Designing a minibinder against an Enterococcus cecorum bacteriocin immunity protein

The target was a bacteriocin immunity protein from Enterococcus cecorum.

Target sequence: MHVHEVKNYIHQLYNLLIKRKNESTAIYDITDCLFQVYQKVELVKNPEMMISALSNYIYVVSLNGRVQYSKEEANIISKIAQSGNAAGLNVKYRSDYTDKSQFYSFIERIPYREQKR

Starting binder sequence: PSLKALVFPFYLEFSAMGYLDEFMDAFEKFLKEVKRKGMSEKEAIKALNKVMKKLLKKVKAEQANQ

Predicted starting complex, target first:
Amino acid sequence: MHVHEVKNYIHQLYNLLIKRKNESTAIYDITDCLFQVYQKVELVKNPEMMISALSNYIYVVSLNGRVQYSKEEANIISKIAQSGNAAGLNVKYRSDYTDKSQFYSFIERIPYREQKR
Amino acid sequence: PSLKALVFPFYLEFSAMGYLDEFMDAFEKFLKEVKRKGMSEKEAIKALNKVMKKLLKKVKAEQANQ
Repeated sequence: MHVHEVKNYIHQLYNLLIKRKNESTAIYDITDCLFQVYQKVELVKNPEMMISALSNYIYVVSLNGRVQYSKEEANIISKIAQSGNAAGLNVKYRSDYTDKSQFYSFIERIPYREQKR
Repeated sequence: PSLKALVFPFYLEFSAMGYLDEFMDAFEKFLKEVKRKGMSEKEAIKALNKVMKKLLKKVKAEQANQ
């Protein structure tokens, strides 16, 4: 994984989503997580695991919030997800205490992260 | 590839086309079917591809008529 390349994608997605932050809590929370990961990804022992967790977070929150993405946004998200796939085999998804667990009962487990403010 | 890894690209594609509601409806029905039949992951992957490719063909035809 090329950390500087994935940081560039995170930065691009952040710039797009911050403009529409008021549309939903999902977009607000994803934007916050992009900012946190951008600041932290070069500092952690396992950047690939962090990017995998970010990708899973974006997926879960987008799906639950029914976020509609533009083609540009979707492409960038896909690039971020590809960057994290090397760690995907060991990704554990903890059932969230939210009402959304039915979508993930037979999908991969994701590591629990406290990345929100 | 896992079921999750397959779902996300479809989600993004339908979202970008403006057919997110159609995707969500089909996906929710698919999940109910997987649970009802006790499908293995391999069976669910095959079924998901079939459902989503059929839906994609339908929405591309509708998009072309708009």

All structures and outcomes described here were computed, by modelling each complex and scoring its interface, and none was measured.

Trial 1 combined K to P at position 4, Y to E at position 11 and E to L at position 28, and scored far below the starting design. Originally, binder K4 lay against target Y59, E28 formed a salt bridge with target R66, and Y11 hydrogen-bonded to the backbone of target S62 and V67 while touching L63 and Y69. The variant could not be placed reliably. A proline in the first helix, a charge replacing a ring and a lost salt bridge could each have contributed.

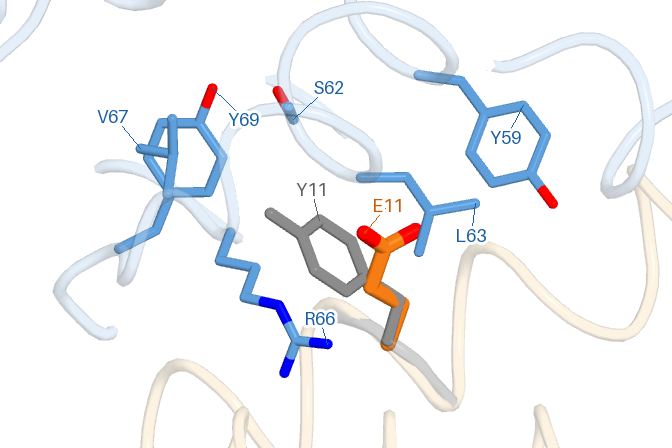
Y to E at position 11, overlaid on the earlier pose near target S62, L63 and V67, with the old side chain gray, the new one orange and target residues blue. The close-ups each come from a single predicted structure, whose polar contacts are dashed; the text goes by what most predictions agree on, which may be fewer bonds.

Trial 2 made only Y to M at position 11, and predicted binding was weaker. No dependable pose emerged, but methionine lacks the hydroxyl with which tyrosine could bond to the backbone of target S62 and V67. Leaving that backbone without a partner was a likely cost.

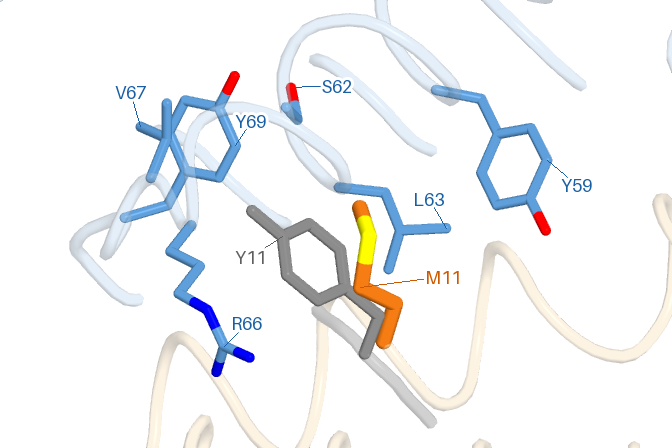
Y to M at position 11, beside target S62, L63, V67 and Y69.

In trial 3, F to M at position 8, Y to K at position 11 and V to I at position 34 were together predicted to be very damaging. Binder F8 had rested against target Y59 and I77, whereas V34 had no consistent contact. The new arrangement was uncertain, though removing two aromatic rings from the first helix's binding face was a plausible cause.

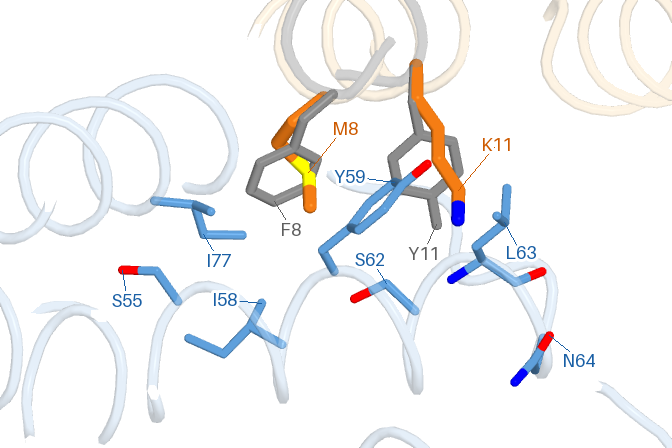
Y to K at position 11 and F to M at position 8, overlaid on the earlier pose near target Y59, S62 and I77.

Trial 4 tested F to K at position 8 alone, and the variant was predicted to bind far more weakly. It had no well-defined position on the target. Lysine offered a flexible, charged side chain where a ring had met target Y59 and I77, which suggested that this patch needed a nonpolar partner. Burying a charge is costly without an opposite charge nearby.

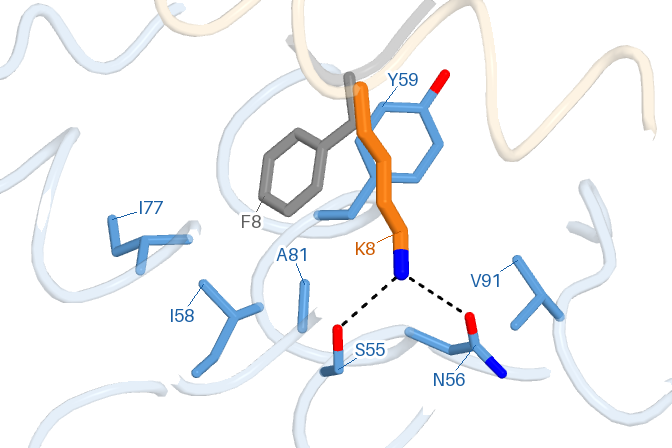
F to K at position 8, among target I58, Y59, I77 and A81.

Trial 5, D to Q at position 21, was predicted to be tolerated, with no real gain. On the binder's second helix, aspartate had made no lasting contact, and glutamine only grazed target R66, apparently too little to matter. The starting sequence remained the working design.

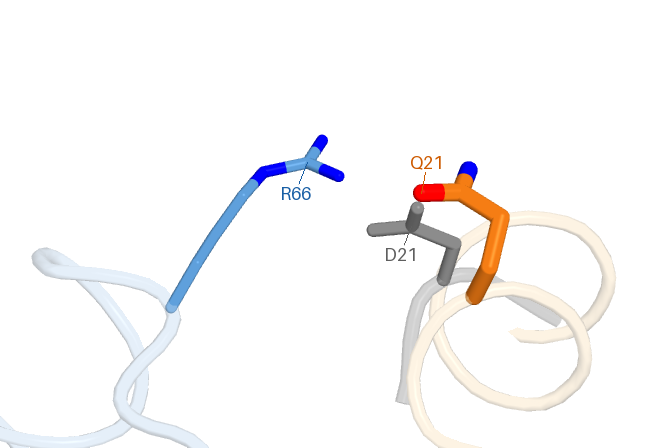
D to Q at position 21, next to target R66.

Trial 6 brought together K to R at position 4, A to L at position 16 and L to I at position 20. Predicted binding was much weaker. Binder K4 had touched target Y59, A16 had sat against K71, and L20 had covered the target loop at R66, V67 and Q68. Extra bulk at 16 or altered branching at 20 might have spoiled the fit, but the pose was unreliable and no substitution could be singled out.

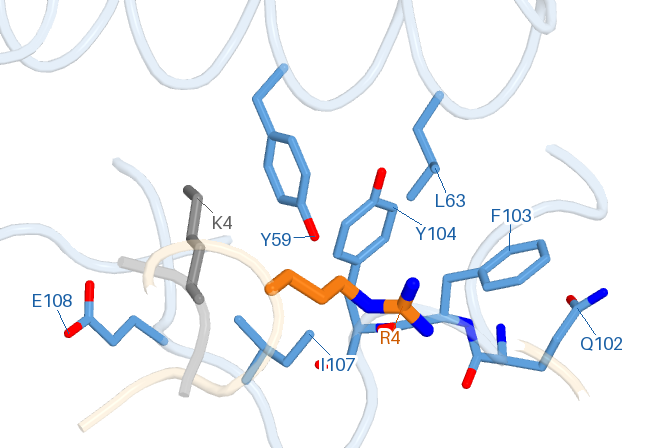
K to R at position 4, overlaid on the earlier pose with target Y59, L63 and F103.

With M to Y at position 24, trial 7 scored about level with the working design. Tyrosine kept methionine's contacts with target L63 and R66 and added a hydrogen bond to the L63 backbone, while binder F23 also came against L63. The contacts did not explain the lack of gain, and the substitution was not adopted in this trial.

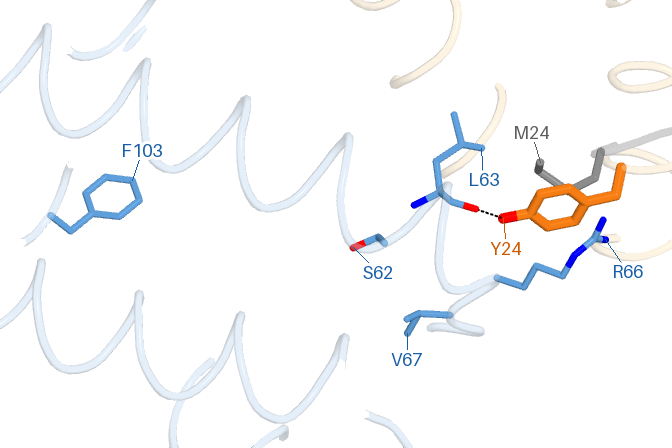
M to Y at position 24, near target S62, L63, R66 and V67.

Trial 8 made M to K at position 24, E to D at position 28 and L to F at position 31, a set predicted to be severely damaging. No trustworthy pose was found. Lysine at 24 would have put a positive charge beside target R66, and the shorter aspartate at 28 might have struggled to reach that arginine. Binder L31 had no regular target contact, so any effect there may have been indirect.

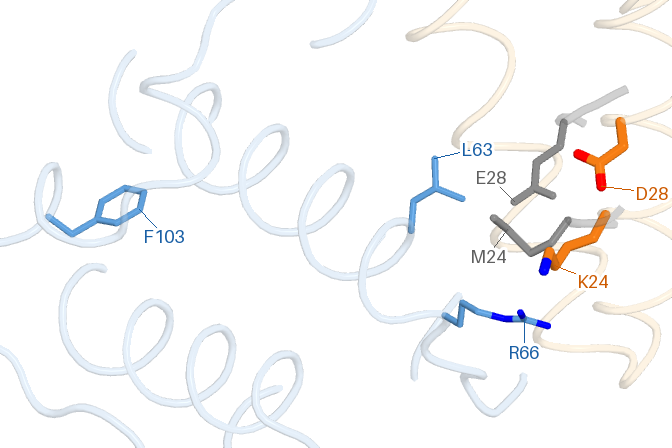
M to K at position 24 and E to D at position 28, with target L63 and R66.

Trial 9, S to A at position 2, left predicted binding essentially unchanged. Neither residue at this binder loop position engaged the target consistently. Binder L12 lost its contact with target Y69 at no evident cost, and the working design stayed as it was.

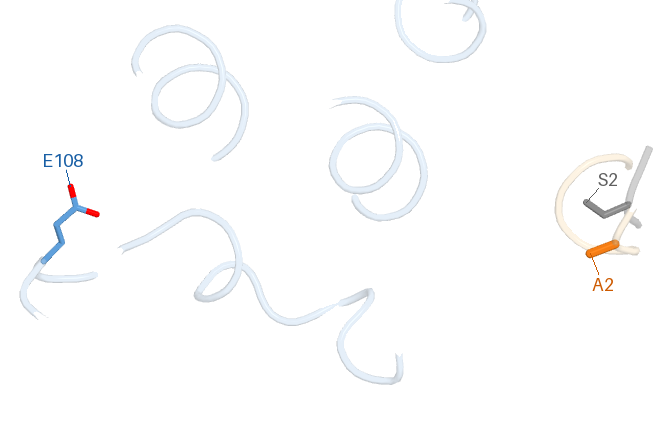
S to A at position 2, shown with target E108.

Trial 10 combined K to R at position 4, F to Y at position 27 and E to A at position 62, and scored above the working design. Binder R4 kept the contact with target Y59 and added a salt bridge to D96 in a target loop. Arginine's long side chain and flat, charged tip suit both roles. Binder Y27 brushed target Y59 and L63, where phenylalanine had brushed only L63, and position 62, on the third helix, stayed out of steady contact. Binder L12 again lost target Y69.

The salt bridge was the most visible explanation, but R4 was not tested alone and had also been part of the poorly scoring set in trial 6. All three substitutions were carried forward.

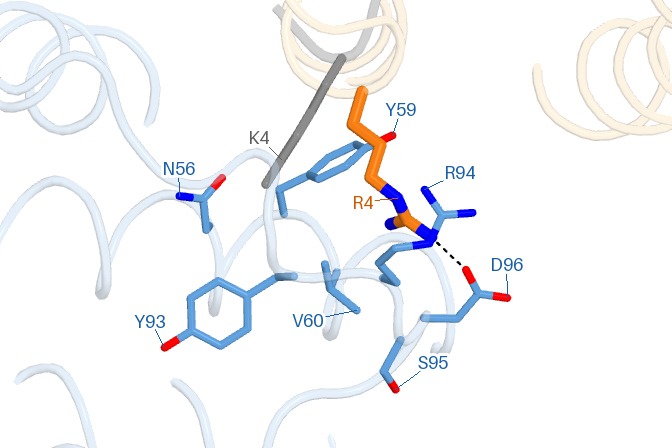
K to R at position 4, with target N56, Y59, S95 and D96.

Trial 11 introduced V to T at position 7, and the variant was predicted to bind more tightly. Both residues lay against target Y59 from the binder's first helix. Threonine keeps valine's branched shape while swapping a methyl for a hydroxyl, which might have suited a partly exposed site, although the unchanged contact left the gain unexplained. T7 joined the working design.

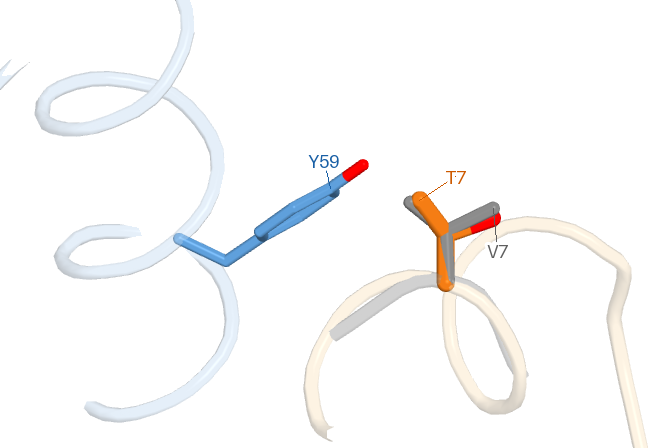
V to T at position 7, beside target Y59.

In trial 12, Y to M at position 11, M to Y at position 24 and Y to F at position 27 gave far weaker predicted binding. The set removed the hydroxyl of binder Y11, partner to the backbone of target S62 and V67, and altered two other residues near target L63. Because the complex was poorly defined, it was unclear whether Y24 had made any compensating contact.

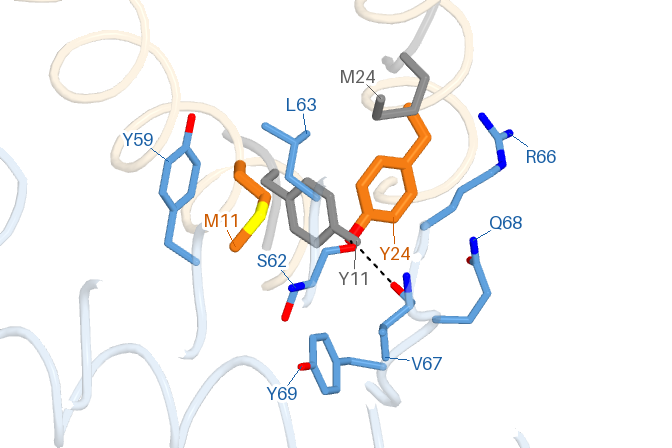
Y to M at position 11 and M to Y at position 24, near target S62, L63, R66 and V67.

Trial 13 tried F to L at position 8, L to M at position 20 and E to L at position 41. It scored far below the working design, in which binder F8 met target Y59 and I77, L20 met R66 and Q68, and E41, on the third helix, formed a salt bridge with target K92. The variant's own contacts could not be trusted. Leucine may have filled the space at 8 poorly, but losing the salt bridge or reshaping position 20 could also have mattered.

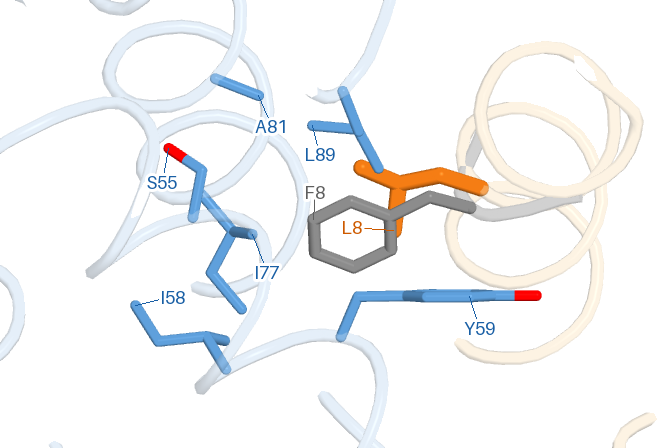
F to L at position 8, among target I58, Y59, I77 and A81.

Trial 14 made F to V at position 8, Y to L at position 11 and M to D at position 24, and the result was predicted to bind much more weakly. No convincing placement was obtained. Smaller side chains probably covered less of target Y59, L63 and I77 than the two rings had, and aspartate was an unlikely match for the nonpolar L63 that binder M24 had touched.

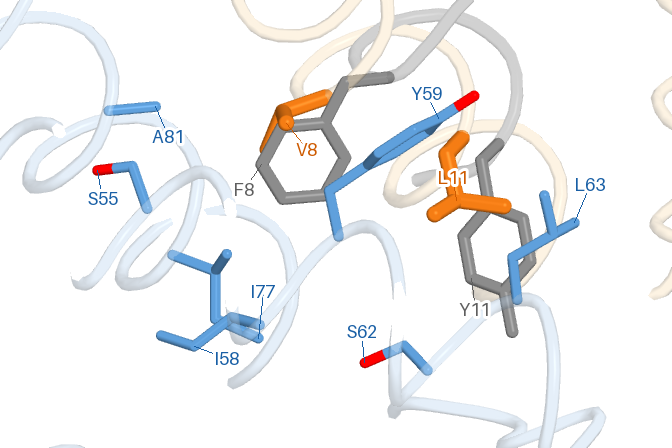
Y to L at position 11 and F to V at position 8, with target Y59, S62, L63 and I77.

Trial 15 combined Y to M at position 11, L to A at position 20 and M to Y at position 24. The set was predicted to be advantageous and entered the working design. Binder M11 lay against target Y59 and S62, while Y24 took over the backbone hydrogen bonds to S62 and V67 and leaned on L63, R66 and V67. Binder A20 kept the contact with target Q68 but gave up R66. That arginine gained salt bridges with binder D21 and D25, and D21 also hydrogen-bonded to Q68.

The tyrosine's job had thus moved from the first helix to the second. Trial 12 had contained the same M11 and Y24, but with L20 and F27. Shrinking position 20 may have made room for Y24 and the target loop to settle together, although keeping Y27 could also have explained the difference.

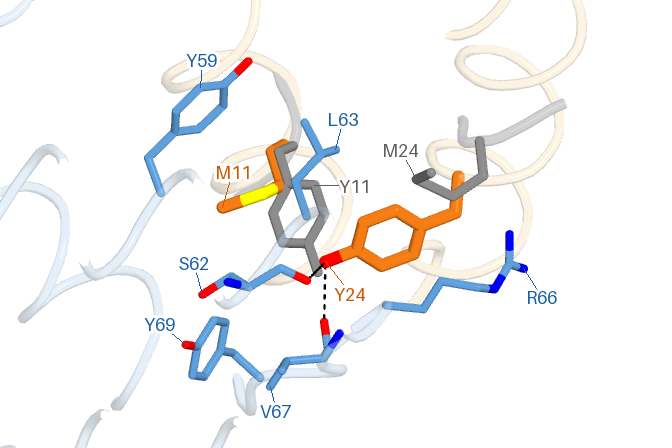
Y to M at position 11 and M to Y at position 24, with target Y59, S62, R66 and V67.

Trial 16 made L to K at position 12, and predicted binding was far weaker. Binder L12 had nestled against A74, I77 and S78 on a target helix. The variant could not be positioned with confidence, but a charge probably suited that largely nonpolar surface poorly. Leucine was retained.

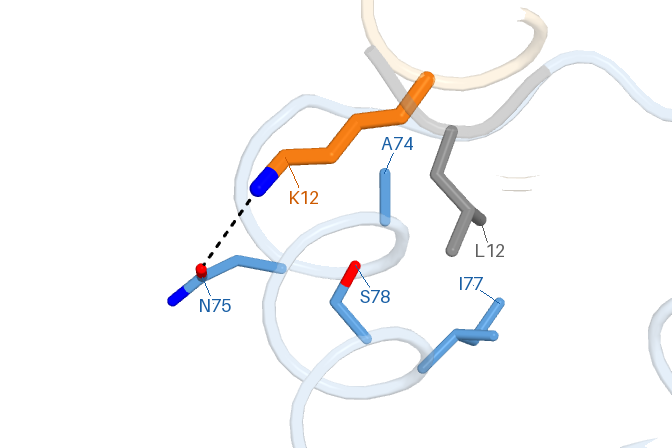
L to K at position 12, facing target A74, N75, I77 and S78.

The best design overall came from trial 15. It scored far above the start, had a confidently predicted interface, and carried the new residues R4, T7, M11, A20, Y24, Y27 and A62.

Final binder sequence: PSLRALTFPFMLEFSAMGYADEFYDAYEKFLKEVKRKGMSEKEAIKALNKVMKKLLKKVKAAQANQ

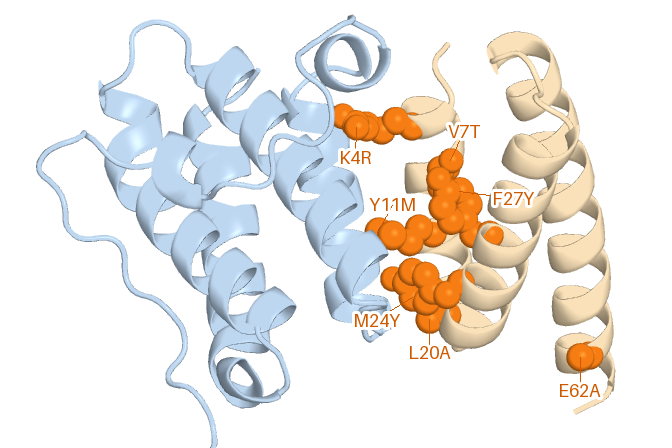
The whole final complex, with the target pale blue, the binder pale orange and side chains that differ from the start as orange spheres.

On the binder's first helix, the predictions favored a nonpolar core: phenylalanine at 8 against target Y59, I77 and A81, and leucine at 12 against A74, I77 and S78. Threonine was preferred to valine at 7, and arginine at 4, favored as part of a set, reached target Y59 and D96. Binder S15, never varied, bonded to the backbone of target Y69, and the small A16 lay against K71.

The predictions also favored a tyrosine bonding to the backbone of target S62 and V67, supplied either from position 11 or, alongside M11, A20 and Y27, from position 24. In the best model, acidic side chains at binder positions 21, 25 and 28 surrounded target R66. The computed outcomes argued against lysine at 8 or 12, against removing Y11 without replacing its hydrogen bonds and, less certainly because they appeared only in combinations, against smaller nonpolar residues at 8 or a charge at 24.